Nanobody mutations against bacterial ribosomal protein uL29

The surface this nanobody covers on uL29, a protein of the bacterial large ribosomal subunit, is largely helical, with hydrophobic side chains set among lysines and glutamates. Every structure and binding outcome here is computed, and none has been checked by experiment.

Target: MAFTKKVKQVYQNMTIEELKKELDKLTKEYISMNIQKSVKAPDNPMKIRNTRRLIALIKTLIREKELGIRK

Starting nanobody: QVQLQESGGGLEQAGDSLRLSCAASGLEAYYLSDGWFRQAPGKEREFVAYINTVYYTEYYTNSVKGRFTISRDNAKNTVYLQMNSLKPEDTAVYYCARGKSVIFSSDDAGYDYWGQGTQVTVSS

Backbone model:
Amino acid sequence: MAFTKKVKQVYQNMTIEELKKELDKLTKEYISMNIQKSVKAPDNPMKIRNTRRLIALIKTLIREKELGIRK
Amino acid sequence: QVQLQESGGGLEQAGDSLRLSCAASGLEAYYLSDGWFRQAPGKEREFVAYINTVYYTEYYTNSVKGRFTISRDNAKNTVYLQMNSLKPEDTAVYYCARGKSVIFSSDDAGYDYWGQGTQVTVSS
């Protein structure tokens, strides 16, 4: 399932700097969840997938703003 | 701009319940998480409770687990803190906070918008 309209709108309204900070936080969380997965089954395996998808969304938004396609 | 306003504070007796509310204007599309903090006289502000809108994950500081519940009414853009089994140690100014990040933080720096606070006083 795609993320809700609110989640997408919040990220679209962020500056490039804010998006980069959020990307860093999400990337660290994603790595942490993958380390835990190798030790024990995750409590919410959809959280790992959803985190990866958020990372991809944020990377796309950063790229679009840098190119001037998105304000 | 973003304005957060707490309400529902007051004077209660130990064992009683109280429900705090935090309403926001101008913020509907610009935050992903809600938190409650409190500051007792002479102490630093401390984390109380957290909820986000992506994973619906709730976190509580240990001293309030099982007694306090954070919840959200999306239609009213309002977050609540239900405080049951109040103790004198719960006496503090309670602040609501909202953040742009989906990642939990118990640190003030993890939040972008703050209310002015509401006093909760619990007597023996």

Numbering runs sequentially along each chain, with no antibody scheme. At the start, the binder's CDR1 lies against target Lys6, Val7, Val10 and Tyr11, and CDR2 meets Lys47 and Thr51. CDR3 reaches Met14, Glu18, Glu22, Lys25, Leu26 and Glu29. Mutations are always in the binder, and each round builds on the best design so far.

The first round is Ala29Val in CDR1, and the predicted verdict is neutral for binding. Neither side chain holds a steady contact with the target. Binder Val54 picks up packing against target Phe3 and Val7, but with no net benefit, so Ala29 stays.

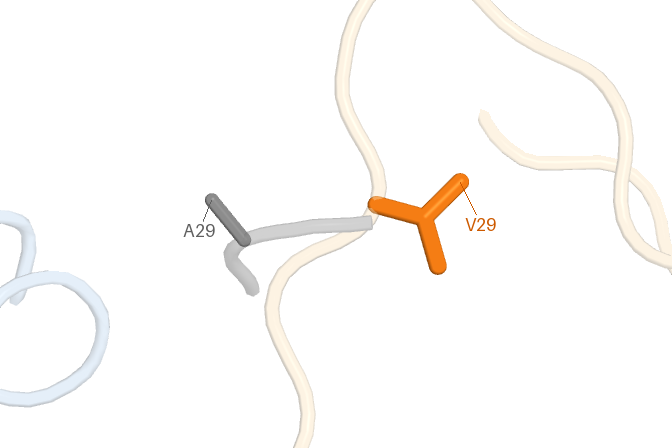
Ala29Val, with the old binder overlaid on the new pose and no target residue near enough to draw; close-ups show old side chains in gray, new ones in orange and target residues in blue. In every panel, a dashed line is a polar contact in that particular model; the text counts only contacts that most of the models share.

If Leu32Ile goes ahead in CDR1, the best design so far is predicted to remain by far the better binder. Leu32 sits against the hydrophobic patch of target Val7, Val10 and Tyr11, whereas the isoleucine variant cannot be placed reliably. The two residues are isomers, so shape is the likely issue: isoleucine branches right next to the backbone. Leu32 stays.

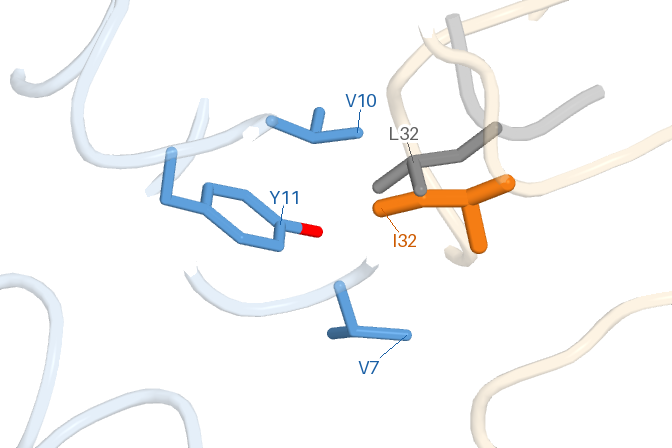
Leu32Ile beside target Val7, Val10 and Tyr11.

Val102Ile in CDR3 appears, in the prediction, to compromise binding. Both residues make a backbone hydrogen bond to target Glu22 and touch Leu26, and isoleucine also reaches Leu54. The contacts alone do not explain the loss, though room may be limited here. The mutation is dropped.

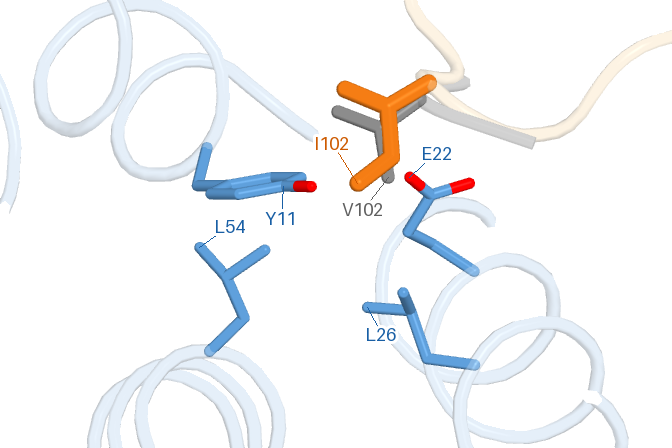
Val102Ile with target Tyr11, Glu22, Leu26 and Leu54.

When Tyr55Leu is introduced in CDR2, the modelled complex is tighter. Tyrosine rests on target Lys47 and hydrogen bonds to Thr51, while leucine packs against Asn50 and Thr51. The smaller side chain seems to let the loop settle, since binder Val54 gains a backbone hydrogen bond to target Asn50, and binder Tyr56 and Thr57 now meet Met46 and Lys47 respectively. Leu55 is carried forward.

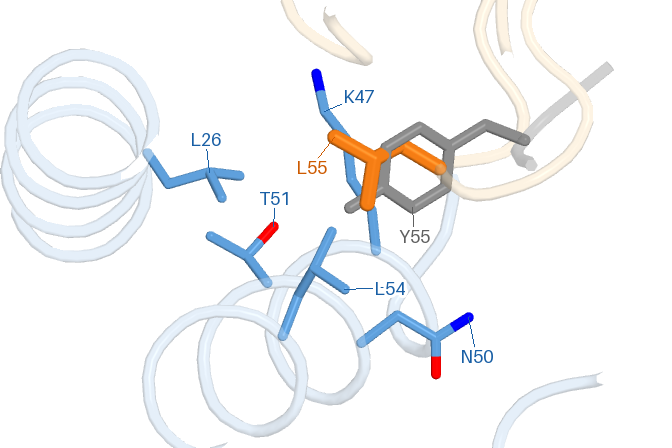
Tyr55Leu among target Leu26, Lys47, Asn50, Thr51 and Leu54.

With Val54Ile in place next door, predicted binding is stronger than for the best design so far. The backbone bond to target Asn50 survives, and the longer side chain adds packing against Phe3 and Val7, plausibly burying more hydrophobic surface. Ile54 is kept.

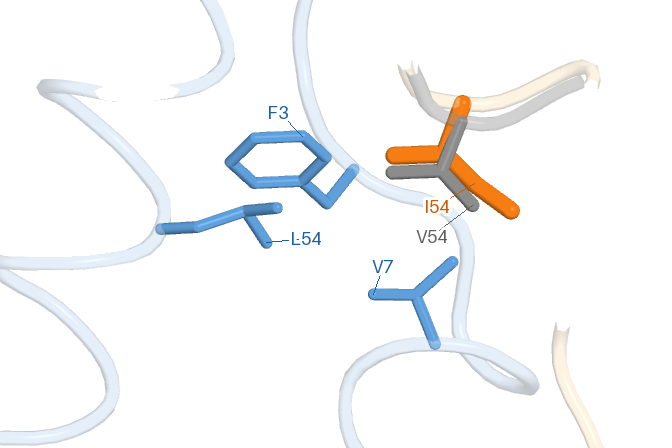
Val54Ile near target Phe3, Val7 and Leu54.

All told, the variant with Tyr31Leu and Tyr56Trp is predicted to bind much more weakly. In CDR1, Leu31 loses the tyrosine's contact with target Lys6, which binder Tyr30 takes over. In CDR2, Tyr56 lies on target Asn44 and Met46, but tryptophan only grazes that area. Framework Arg72 moves away from the like charge of Lys6, which evidently does not compensate. The blame cannot be divided, and both mutations are dropped.

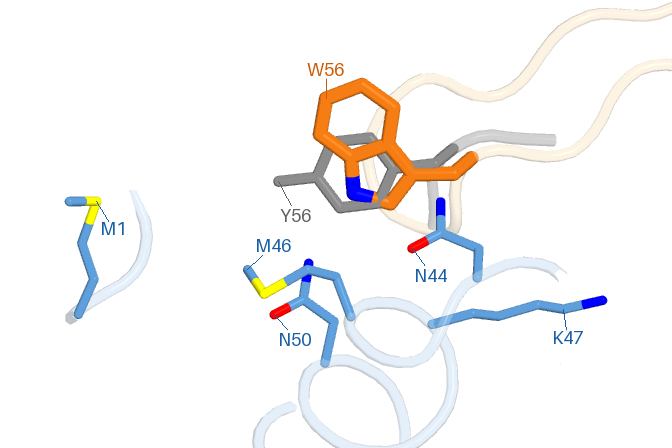
Tyr56Trp with target Asn44, Met46, Lys47 and Asn50.

For Glu28Met in CDR1, the computed verdict is neutral. Glutamate only brushes target Lys6 and methionine finds no lasting partner, so the charge seems to contribute little at this stage. Glu28 stays.

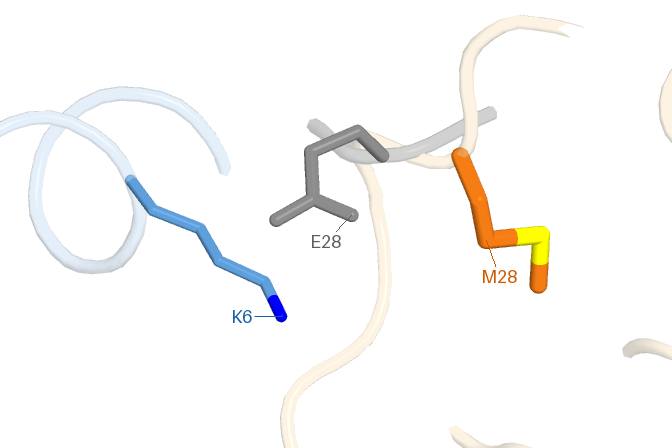
Glu28Met near target Lys6.

If Glu28Tyr, Tyr31Gln, Thr57Trp and Lys100Tyr go ahead together, the best design so far is expected to bind far better than the result. No dependable pose emerges. The set replaces residues that pack against target Lys6 and Lys47 and removes binder Lys100's salt bridge to Glu18, any of which could matter. None is kept.

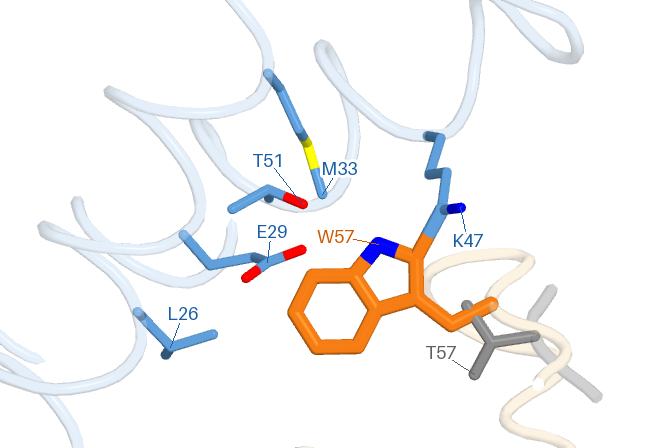
Thr57Trp with target Leu26, Glu29, Met33, Lys47 and Thr51.

Tyr56Ala appears to compromise modelled binding. Without the ring, the contact with target Met46 disappears and Asn44 is hardly reached. Binder Leu55 gains target Lys47, while binder Val102 loses a contact it has by now formed with Leu54. Alanine is probably too small to cover the methionine, so Tyr56 stays.

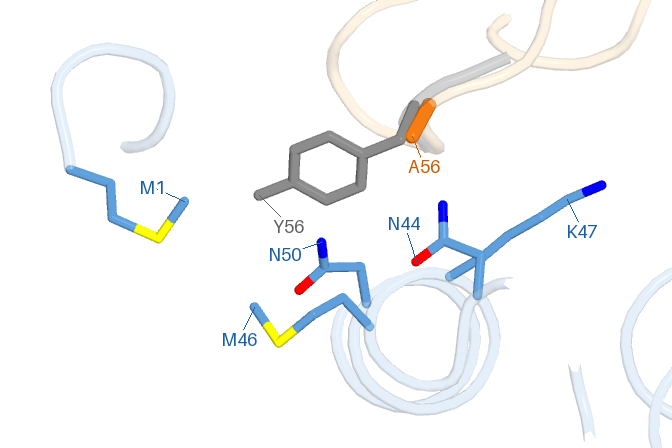
Tyr56Ala beside target Asn44, Met46, Lys47 and Asn50.

When Tyr31Asp, Ile54Val, Tyr56Ser and Ser101Ile are introduced, the predicted complex is much weaker, and its pose is uncertain. The set undoes the gain at binder position 54, removes the rings lying on target Lys6 and Met46, and takes away the serine hydroxyl near Glu22, a hydrogen-bond partner. No single cause can be picked out, and all are discarded.

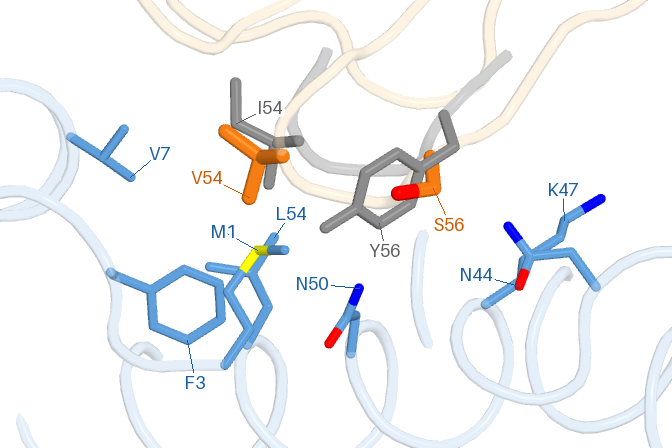
Ile54Val and Tyr56Ser with target Phe3, Val7, Asn44, Lys47, Asn50 and Leu54.

With Tyr30His and Leu55Gln in place, computed binding is weaker than for the best design so far. Histidine loosens the tyrosine's contact with target Asn13. Glutamine trades packing on Asn50 for hydrogen bonds to Glu29 and Thr51 and a contact with Leu54, which binder Ile54 also reaches. Meanwhile binder Val102 loses target Leu54 and binder Ile103 loses Glu29. The new polar bonds may not repay the cost of shedding water and disturbing CDR3. Neither mutation is kept.

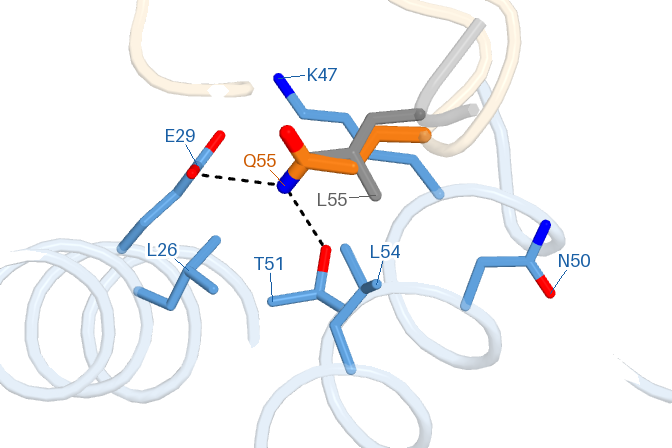
Leu55Gln among target Leu26, Glu29, Lys47, Asn50, Thr51 and Leu54.

All told, the Glu28Pro variant is expected to bind much more weakly. Glutamate has little direct contact to lose, but binder Tyr31 also comes off target Lys6, and Arg72 moves away from it. Since methionine is tolerated here, proline's rigid backbone probably distorts CDR1. It is rejected.

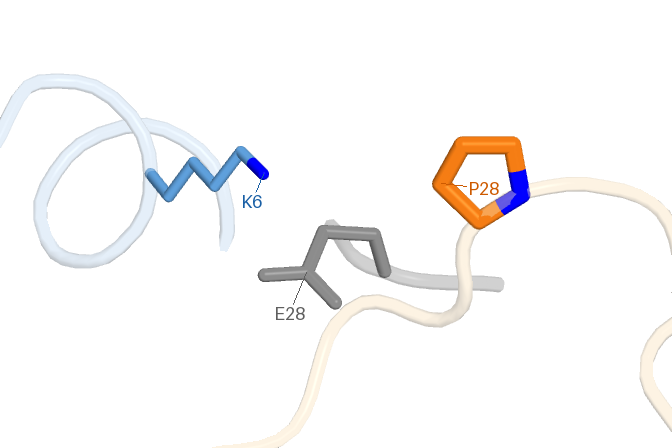
Glu28Pro near target Lys6.

For Thr57Asp with Val102Ala, the predicted verdict is stabilizing. Aspartate keeps threonine's packing against target Lys47 and adds a salt bridge to it, and binder Leu55 joins in on that lysine. Alanine gives up target Leu26 and Leu54 but retains the backbone bond to Glu22, while binder Lys100 loses its salt bridge to Glu18. The new charge pair is an appealing explanation, but neither mutation is tested alone. Both are carried forward.

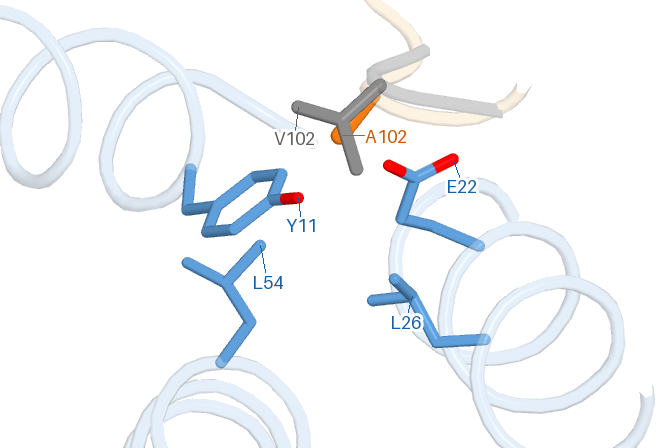
Val102Ala with target Tyr11, Glu22, Leu26 and Leu54.

If Ala29Met, Asp57Gln, Tyr59Ala and Lys100Glu go ahead, the best design so far is predicted to stay far ahead as a binder. The variant has no trustworthy pose. Ala29 and Tyr59 hardly touch the target, so suspicion falls on the charges: Gln57 cannot form the salt bridge to target Lys47, and Glu100 would face the acidic Glu18 and Glu22. The set is dropped.

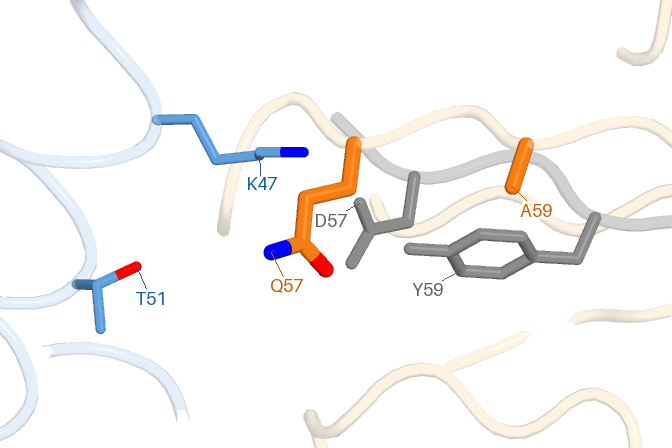
Asp57Gln and Tyr59Ala beside target Lys47 and Thr51.

Glu28Asn, Asp57Tyr, Ala102Gln and Ile103Asn together appear to compromise predicted binding severely, again leaving the pose unresolved. The charge partner for target Lys47 is gone, binder position 102 grows, and a polar residue replaces the isoleucine lying across target Lys25, Leu26 and Glu29. Any of these might contribute, and none is kept.

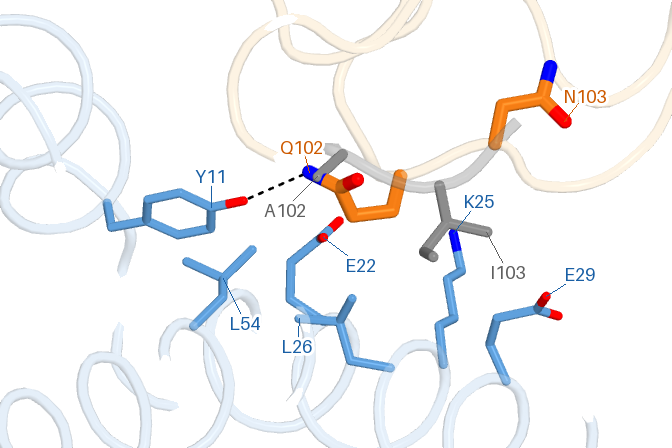
Ala102Gln and Ile103Asn with target Tyr11, Glu22, Lys25, Leu26, Glu29 and Leu54.

When Ala29Ser, Tyr31Leu, Tyr56Phe and Ile103Val are introduced, the modelled complex is tighter. Ser29 has no steady contact, but CDR1 rearranges around it. Leu31 gives up the tyrosine's hydrogen bond and packing with target Lys6 and rests on Val10. Binder Tyr30 moves onto target Lys6 and Val7, binder Glu28 hydrogen bonds to Asn13, and Arg72 leaves the vicinity of Lys6. Phe56 keeps target Met46 without Asn44, and Val103 keeps Lys25 and Leu26 without Glu29. All are carried forward, with the credit shared. Leu31's success in this company hints that tryptophan was the trouble in its earlier pairing.

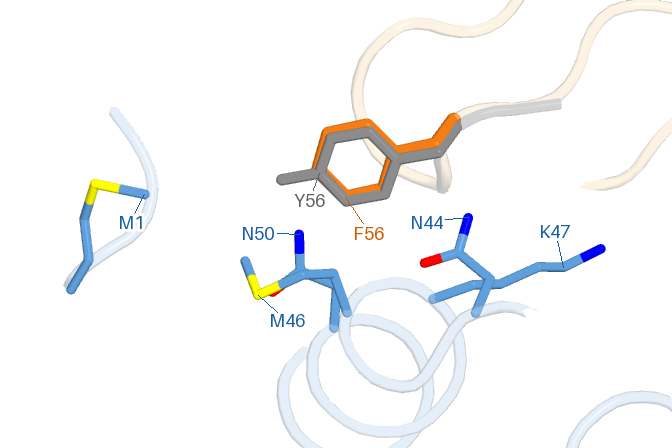
Tyr56Phe beside target Asn44, Met46, Lys47 and Asn50.

With Glu28Asp, Leu32Phe, Tyr59Trp and Lys100Arg in place, predicted binding is about the same as for the best design so far. Asp28 keeps the hydrogen bond to target Asn13, and Phe32 covers Val7, Val10 and Tyr11 as leucine does. Arg100 preserves the salt bridge to Glu18, which Lys100 has by now regained, and Trp59 loses only a glancing contact with Lys47. The chemistry is largely conserved, and the set is not adopted.

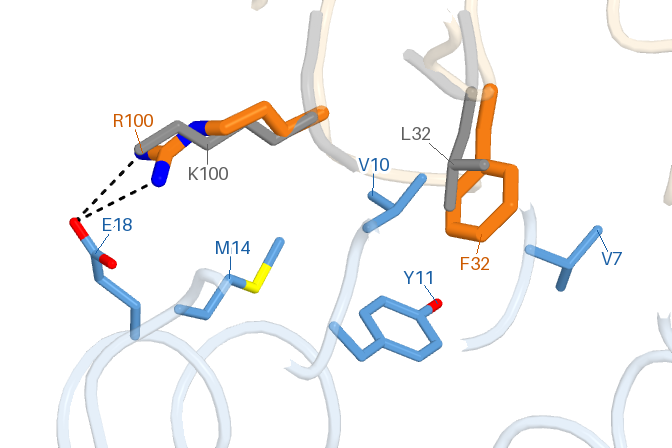
Leu32Phe and Lys100Arg with target Val7, Val10, Tyr11, Met14 and Glu18.

The best design overall therefore carries Ala29Ser, Tyr31Leu, Val54Ile, Tyr55Leu, Tyr56Phe, Thr57Asp, Val102Ala and Ile103Val. It is predicted to bind far better than the start, with a confidently modelled interface.

Final nanobody: QVQLQESGGGLEQAGDSLRLSCAASGLESYLLSDGWFRQAPGKEREFVAYINTILFDEYYTNSVKGRFTISRDNAKNTVYLQMNSLKPEDTAVYYCARGKSAVFSSDDAGYDYWGQGTQVTVSS

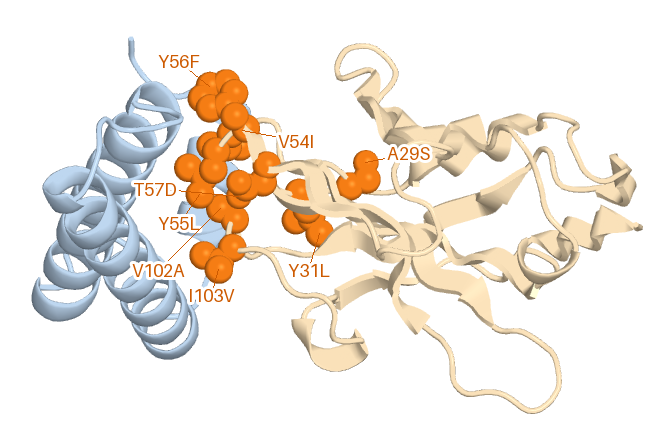
The whole final complex, with the target in pale blue, the binder in pale orange and side chains that differ from the start as orange spheres.

For this target, the predictions favor hydrophobic cover over Phe3, Val7, Val10 and Tyr11, supplied by binder Tyr30, Leu31, Ile54 and leucine or phenylalanine at 32. In CDR2 they also favor leucine at 55 against target Lys47, Asn50, Thr51 and Leu54, a phenylalanine or tyrosine at 56 over Met46, and aspartate at 57 facing Lys47. In CDR3 the favored pattern is a positive side chain at 100 for target Glu18, Ser101 and a small residue at 102 hydrogen bonding to Glu22, and a compact hydrophobe at 103 on Lys25 and Leu26. Binder position 28 can hydrogen bond to target Asn13.

The predictions argue against proline at binder position 28, isoleucine at 32 or 102, and alanine at 56. Tryptophan at 56, glutamine at 55, loss of the acid at 57 and charge reversal at 100 also look risky, though that evidence comes only from combined mutations.